Mutating a two-helix minibinder against a DsbD N-terminal domain protein

A loop phenylalanine, lying among prolines, is the most distinctive residue of this site. The target is a thiol:disulfide interchange protein DsbD N-terminal domain-containing protein from an Alphaproteobacteria bacterium, and the binder has 69 residues. All structures and binding effects here are computed, and none is measured.

Target sequence: MPVSASQDRPTVQNVSRAVRWAGAVVVGLAIHAAAVSQTPAKPKSPFADTVAWSISAPAGDVKPGSRVKLSVKGAVVDGWHVYAQEQLPRGPIPLGVDVDKNSVATAAGALVVTAPVKAHDQSFGFETQYYDKDFTLEVPVQIDAKSATGAQQIPVSVYYQSCNGKVCHPPKTVTLSASVNVKAR

Starting binder: MSELERVLRRFEEYARRFIREYIEFFRRRGMLREPRREDIERIAQQLRIALRTIEEYGEYLLREYARRQ

Here is the predicted structure of the unmutated complex.
């Protein structure tokens, strides 16, 4: 029914349309009732987080000039797909990780990641790769030979997109800070 | 302001913020300054996804309004 939500929209109720008027009202109410009776779980805030992120560095001290792996963990909210690094061109935004500019460390190689699920994705109508459970990204970094000693912070940005089969969030960037203790020789 | 108008204004606020977040992401990733053909294609696909998502939210809001009547 193209009426704007009320049953009393048509004021043009001629006598020749009395039967059609009654039928239109019944159909309108039936559609209304059916829509009300079919509520799946409502979407949460469209901007609510779909991943709880954390980052850690190796326990203990690290030396200037050494290579270490940072561990980025994502805890996925039930019902959401967080898209992984490899996707078809018309797919979701692929996961990416940047080690942001800083005086402590730089990126030192490809991520080592939890294997994603590969499956047909209702949000896209074709196969995508995604996480629907907790996952880990190992981020190799090179500690600068001239890094300051003591407690240091390494900024890491993760950008990602998530969908739940009905809706997709805009892609987001989260910045995490890994704490390392840099010990002089 | 009627309840229905309030629902539609909530939808408007959602749509505005949703699109703004897409634009900010594209800008941050350097896709807007001197876009390549693949950047344009990615933006186009993302806009299609965005419109579908915005529509789904609008329909949800209207169904909830109707249920409360």
């Amino acid at each position: 029914m193209p009426v704007s939500a009320s049953q009393d929209r048509p004021t043009v109720q001629n006598v020749s349309r009395a039967v059609r008027w009654a039928g239109a009202v019944v159909v309108g109410l039936a559609i209304h009732a059916a829509a009300v009776s079919q509520t799946p779980a409502k979407p949460k805030s469209p901007f609510a987080d779909t991943v709880a992120w954390s980052i850690s560095a190796p326990a203990g001290d690290v030396k200037p000039g050494s290579r270490v792996k940072l561990s980025v963990k994502g805890a996925v909210v039930d019902g959401w797909h967080v898209y992984a690094q490899e996707q078809l061109p018309r797919g979701p935004i692929p996961l990416g990780v940047d080690v942001d500019k800083n005086s402590v460390a730089t990126a030192a190689g490809a991520l080592v990641v939890t294997a994603p699920v590969k499956a047909h994705d209702q949000s896209f109508g074709f196969e995508t790769q995604y996480y629907d459970k907790d996952f880990t990204l190992e981020v190799p970094v090179q500690i600068d030979a001239k890094s300051a000693t003591g407690a240091q912070q390494i900024p890491v940005s993760v950008y990602y997109q998530s969908c739940n089969g009905k809706v997709c969030h805009p892609p987001k960037t989260v910045t995490l800070s890994a704490s390392v203790n840099v010990k002089a020789r | 302001m009627s309840e229905l108008e309030r629902v539609l204004r909530r939808f408007e606020e959602y749509a505005r913020r949703f699109i703004r977040e897409y634009i900010e992401f594209f800008r941050r990733r350097g896709m807007l300054r001197e876009p390549r053909r693949e950047d344009i294609e990615r933006i186009a696909q993302q806009l299609r996804i965005a419109l579908r998502t915005i529509e789904e939210y609008g329909e949800y809001l209207l169904r909830e309004y109707a249920r409360r009547q």

The binder's first helix runs across target Pro46, Phe47, Pro170 and Pro171 to the strand residues Tyr159 and Asp98. Its second helix meets target Arg90, Ile93, Phe124 and Cys168. Each trial mutates the best design so far and is compared with it.

Trial 1. Phenylalanine 18 to leucine, with arginine 28 to glutamate, gives a better predicted binder. Both lie in the first helix. Phe18 touches target Pro170, whereas the smaller, branched Leu18 reaches Phe47 as well. Glu28 turns a glancing contact with target Thr173 into a hydrogen bond, while the pose shifts and binder Tyr22 loses its bond to target Gln161. Either mutation could supply the gain, and both are carried forward.

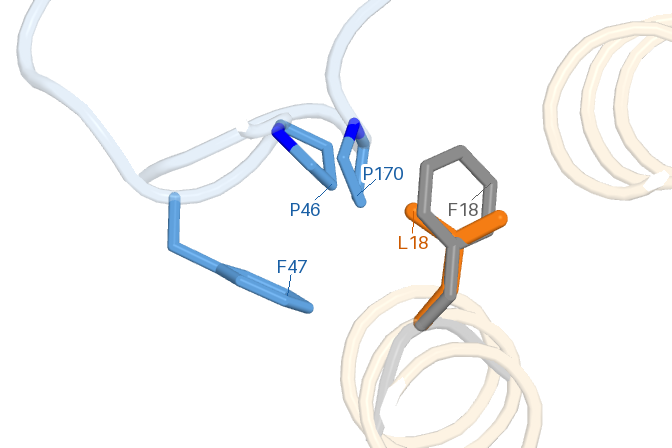
Phenylalanine 18 to leucine near target Pro46, Phe47 and Pro170, with the old binder overlaid on the new pose, the old side chain gray, the new orange and target residues blue. Here and below, any dashes link polar atoms that lie close in one sampled model; the discussion ignores those that don't recur across predictions.

Trial 2. Glutamine 46 to leucine and leucine 62 to phenylalanine are together predicted to be neutral. In the second helix, Leu46 keeps target Ile93 but exchanges a hydrogen bond to Gln161 for nonpolar contact with Phe124. Binder Tyr22 regains its bond to that glutamine, which may compensate. Position 62 makes no lasting contact either way. Neither mutation is kept.

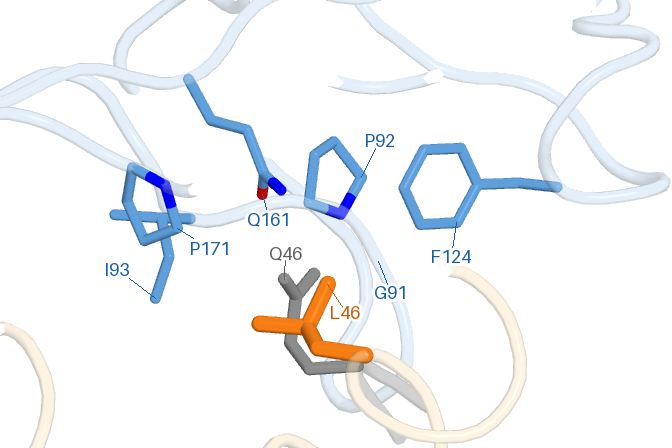
Glutamine 46 to leucine, with target Ile93, Phe124 and Gln161.

Trial 3. With phenylalanine 11 to valine, leucine 18 to glycine and glutamate 64 to glutamine, the design is less likely to bind, by the model. Of the three, only Leu18 steadily engages the target, and Gly18 hardly reaches its partners Phe47 and Pro170. Glycine removes nonpolar surface and tends to loosen helices, making it the likeliest cause. The set is dropped.

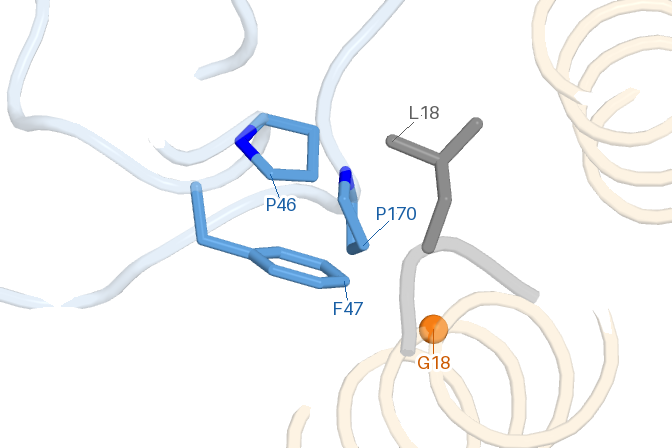
Leucine 18 to glycine, beside target Pro46, Phe47 and Pro170.

Trial 4. Tyrosine 14 to lysine plus phenylalanine 25 to histidine makes a far poorer predicted binder. In the first helix, Lys14 retains target Phe47 but loses Pro46. His25 still meets target Ile93, Tyr159 and Pro171, and adds a hydrogen bond to Tyr159. Binder Arg17 and Glu21 also come away from target Phe47. Both mutations put polar groups on largely nonpolar surface, where shedding water probably costs more than one hydrogen bond repays. Both are discarded.

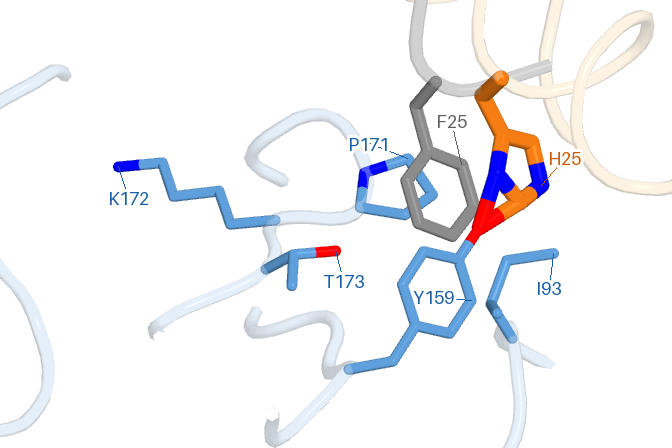
Phenylalanine 25 to histidine, among target Ile93, Tyr159 and Pro171.

Trial 5. The combination of tyrosine 14 to phenylalanine, glutamine 45 to aspartate and isoleucine 49 to leucine is predicted to be beneficial. In the second helix, Asp45 rests against target Arg90 as glutamine does, but its negative charge adds a salt bridge. Phe14 preserves contact with target Pro46 and Phe47, and Leu49 with target Phe124 and Cys168. In the shifted pose, binder Glu56 also pairs with target Lys166. The new charge pairs plausibly help, though no mutation is tested alone. All three join the best design so far.

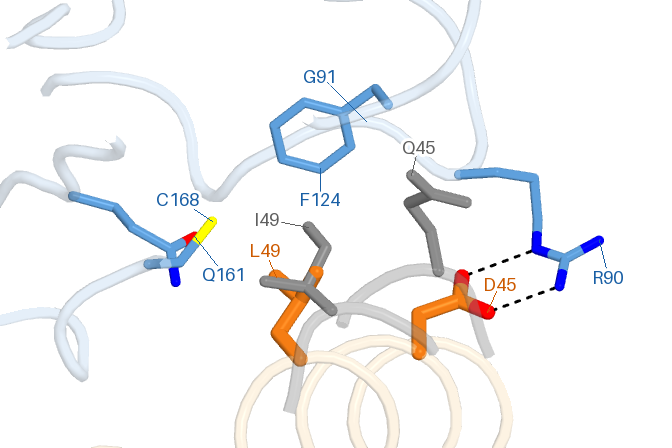
Isoleucine 49 to leucine and glutamine 45 to aspartate, with target Arg90, Phe124 and Cys168.

Trial 6. Phenylalanine 14 to isoleucine and tyrosine 22 to arginine leave predicted binding about the same. Ile14 stays on target Phe47 but gives up Pro46. Arg22 keeps target Pro170, loses Pro171 and hydrogen-bonds to the Cys168 backbone. That bond, and binder Tyr57 arriving at target Pro46, may offset the losses. The pair is not retained.

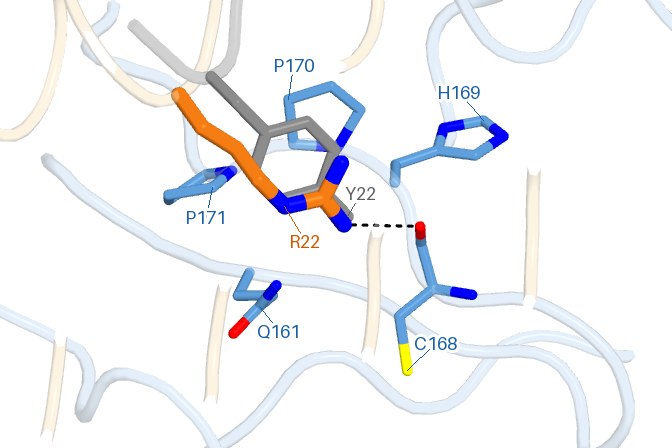
Tyrosine 22 to arginine, near target Cys168, Pro170 and Pro171.

Trial 7. Glutamate 59 to isoleucine with arginine 68 to glutamine is predicted to be neutral. Both sit late in the second helix and have no consistent target partner before or after, which fits the outcome. The best design so far stands.

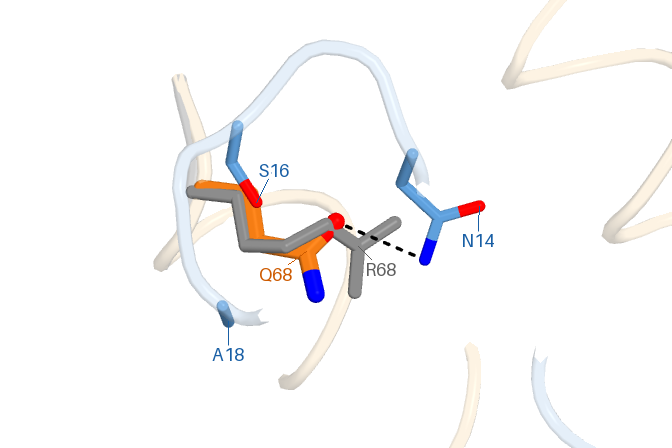
Arginine 68 to glutamine, with the old binder overlaid on the new pose and target Asn14, Ser16 and Ala18 drawn.

Trial 8. After arginine 52 to alanine, glutamate 59 to arginine and glutamate 64 to tyrosine, the design is about as likely to bind, by the model. Ala52 cannot make the arginine's hydrogen bond to the target Ser123 backbone, so that bond appears dispensable. Arg59 finds no steady partner, and Tyr64 only grazes target Pro40. None is kept.

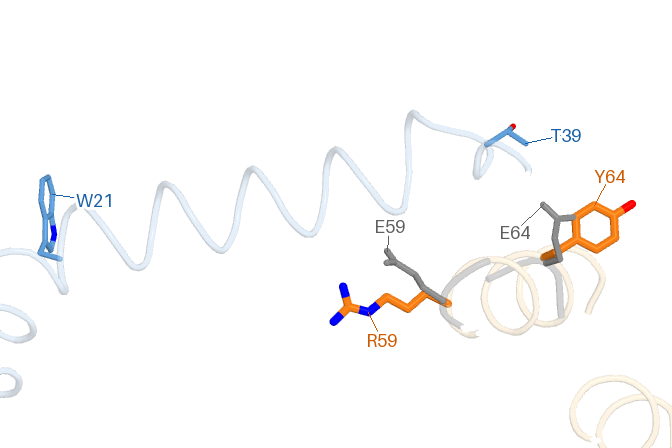
Glutamate 59 to arginine and glutamate 64 to tyrosine, with target Trp21 and Thr39.

Trial 9. Tyrosine 22 to methionine, alongside glutamate 59 to leucine, is predicted to be deleterious. Tyr22 lies against target Pro170 and Pro171, whereas Met22 merely brushes Pro170. Aromatic rings stack well on prolines, and methionine, unlike arginine, brings no backbone hydrogen bond in exchange. With position 59 still off the interface, this is the probable explanation. Both mutations are dropped.

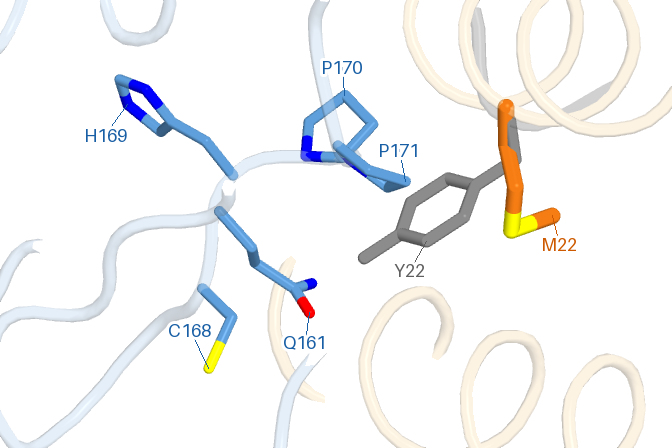
Tyrosine 22 to methionine, beside target His169, Pro170 and Pro171.

Trial 10. Leucine 18 to phenylalanine, arginine 29 to lysine and arginine 68 to asparagine yield a poorer predicted binder. Leu18 by now touches target Pro46 as well as Phe47 and Pro170, and Phe18 loses Pro46. In the same helix, Lys29 preserves the salt bridge to target Asp98 and the contact with Tyr159, but not the hydrogen bond to that tyrosine. Either change may matter, while position 68 remains unengaged. Nothing is carried forward.

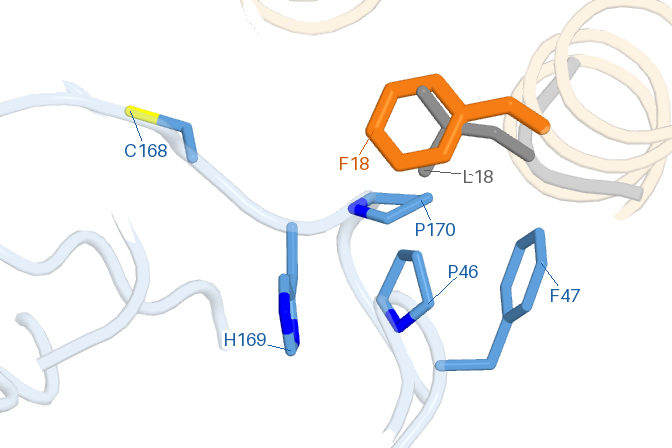
Leucine 18 to phenylalanine, with target Pro46, Phe47 and Pro170.

Trial 11. Glutamate 21 to isoleucine and glutamate 28 to histidine make no clear difference to predicted binding. Ile21 meets target Phe47 and Pro170, just as glutamate does. His28 loses the hydrogen bond to target Thr173, and binder Arg29 loses its bond to target Tyr159. Neither bond seems essential, although new bonds from binder Arg42 to the target backbone may mask a cost. The pair is set aside.

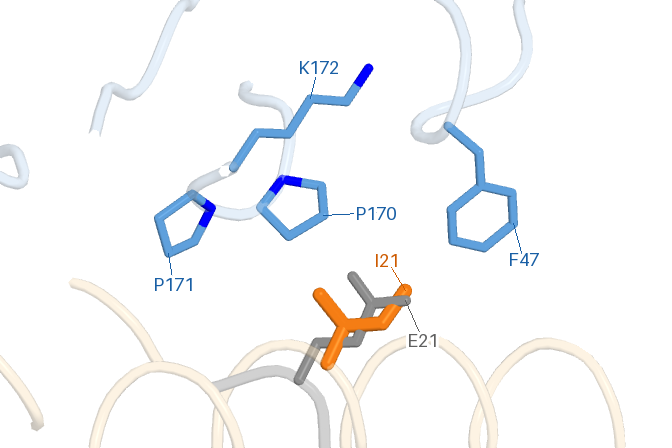
Glutamate 21 to isoleucine, near target Phe47 and Pro170.

Trial 12. Leucine 18 to glutamine with alanine 66 to glutamate produces a comparable predicted binder. Gln18 loses target Pro46 but holds Phe47 and Pro170. Glutamine is polar yet close to leucine in size, hinting that fit matters more here than strict hydrophobicity. Position 66 goes from no steady contact to skimming target Ala30 and Ile31. Neither is adopted.

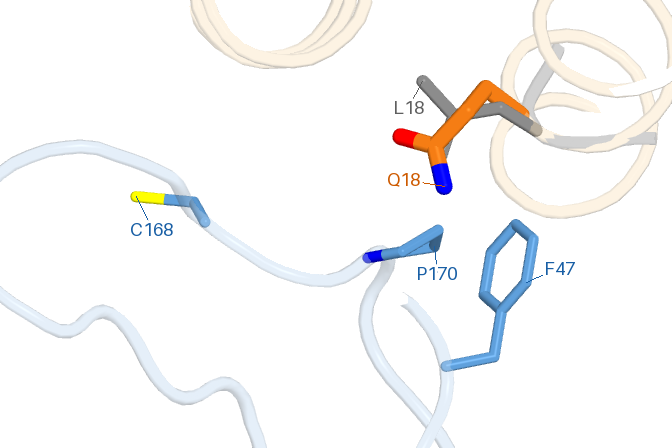
Leucine 18 to glutamine by target Phe47, Cys168 and Pro170, with the old binder overlaid on the new pose.

Trial 13. Leucine 18 to tyrosine and arginine 63 to tyrosine make the design less likely to bind, by the model. Tyr18 keeps all three of leucine's partners and hydrogen-bonds to the target Cys168 backbone. Position 63, previously unengaged, now touches target Pro40 and bonds to Thr39. These added contacts do not explain the decline, though a bulky ring at 18 again accompanies the poorer design. Both are discarded.

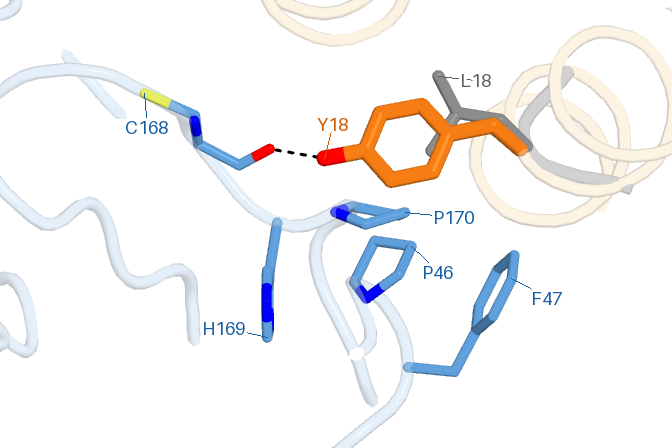
Leucine 18 to tyrosine by target Phe47, Cys168 and Pro170, with the old binder overlaid on the new pose.

Trial 14. Glutamate 41 to isoleucine and arginine 52 to asparagine make the design more likely to bind, by the model. In the second helix, Glu41 has no steady partner, while Ile41 leans on target Arg90, whose long side chain offers nonpolar surface. The shorter Asn52 moves its backbone hydrogen bond from target Ser123 to Lys166, and binder Phe25 gains target Lys172. The two mutations' contributions cannot be separated, and both are carried forward.

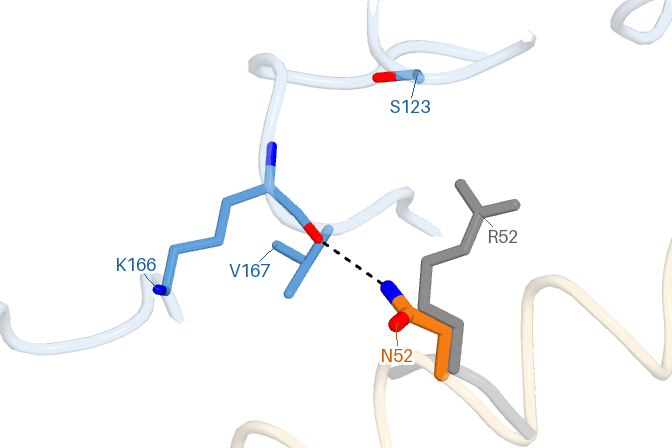
Arginine 52 to asparagine, with target Ser123, Lys166 and Val167.

Trial 15. Arginine 29 to tyrosine with glutamate 64 to serine is predicted to be strongly deleterious. Arg29 pairs with target Asp98 and both touches and hydrogen-bonds to Tyr159. Uncharged Tyr29 gives all this up for contact with target Thr173, and binder Glu28 and Asn52 lose their hydrogen bonds too. Position 64 only grazes target Pro40 either way, so losing the arginine is probably the main cost. The pair is dropped.

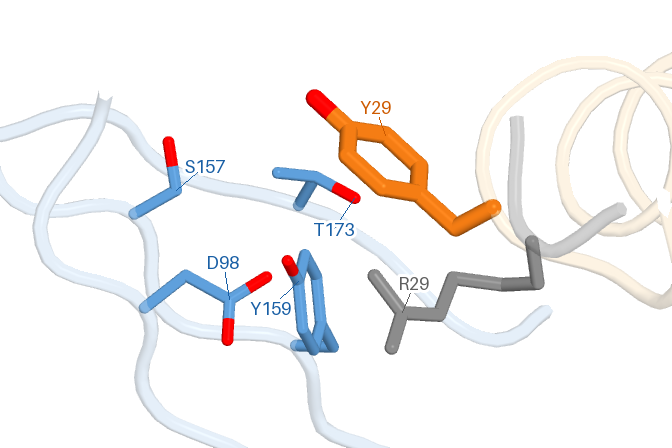
Arginine 29 to tyrosine, among target Asp98, Tyr159 and Thr173.

Trial 16. For glutamate 21 to leucine and isoleucine 40 to leucine, the predicted effect is neutral. Leu21 maintains contact with target Phe47 and Pro170, again suggesting that this position does not need a charge. Position 40 stays out of the interface. Neither is kept.

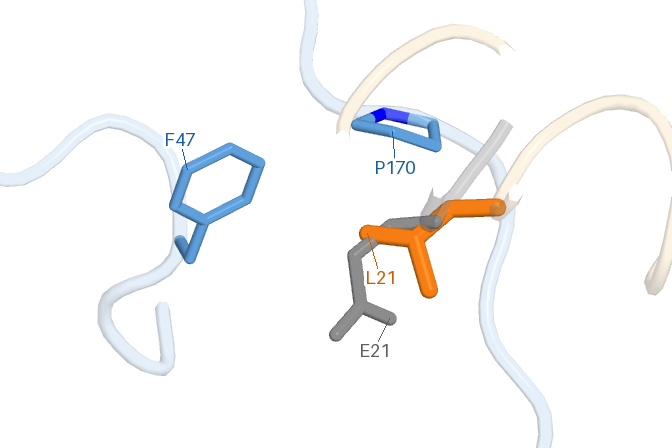
Glutamate 21 to leucine, beside target Phe47 and Pro170.

Trial 17. Phenylalanine 11 to leucine and isoleucine 40 to leucine give a similar predicted binder. Both positions remain hydrophobic, and neither has a lasting target contact before or after. The best design so far is unchanged.

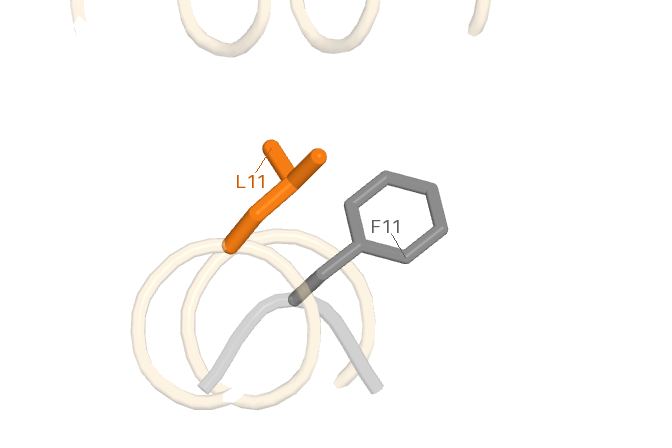
Phenylalanine 11 to leucine, with no target residue near enough to draw.

The overall best design comes from trial 14 and combines the mutations of trials 1, 5 and 14. It is a far better predicted binder than the start, and its interface is modelled with confidence.

Final binder: MSELERVLRRFEEFARRLIREYIEFFRERGMLREPRREDIIRIADQLRLALNTIEEYGEYLLREYARRQ

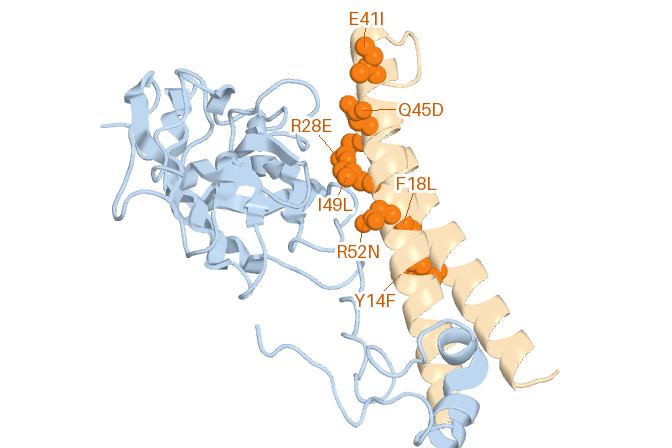
The final complex, with the target pale blue, the binder pale orange and side chains that differ from the start as orange spheres.

On the binder's first helix, the predictions favor mostly nonpolar cover for target Phe47 and the nearby prolines. That means phenylalanine at 14, a medium-sized residue such as leucine at 18, and tyrosine at 22, where arginine also appears tolerated. Binder Phe25 spans target Ile93, Tyr159 and Pro171, and binder Arg29 supplies the positive charge opposite target Asp98. Position 21 accepts glutamate, isoleucine or leucine.

On the second helix, they favor acids at 45 and 56 facing target Arg90 and Lys166, isoleucine at 41 against that same arginine, and leucine at 49 on target Phe124 and Cys168. Binder Gln46, Asn52 and Thr53 provide hydrogen bonds.

Because the mutations come in groups, each preference is an inference. The predictions argue against glycine or aromatic rings at 18, methionine at 22, lysine at 14 combined with histidine at 25, and replacing Arg29, especially with tyrosine. Mutations confined to positions off the interface bring no predicted gain, and extra contacts alone do not guarantee one.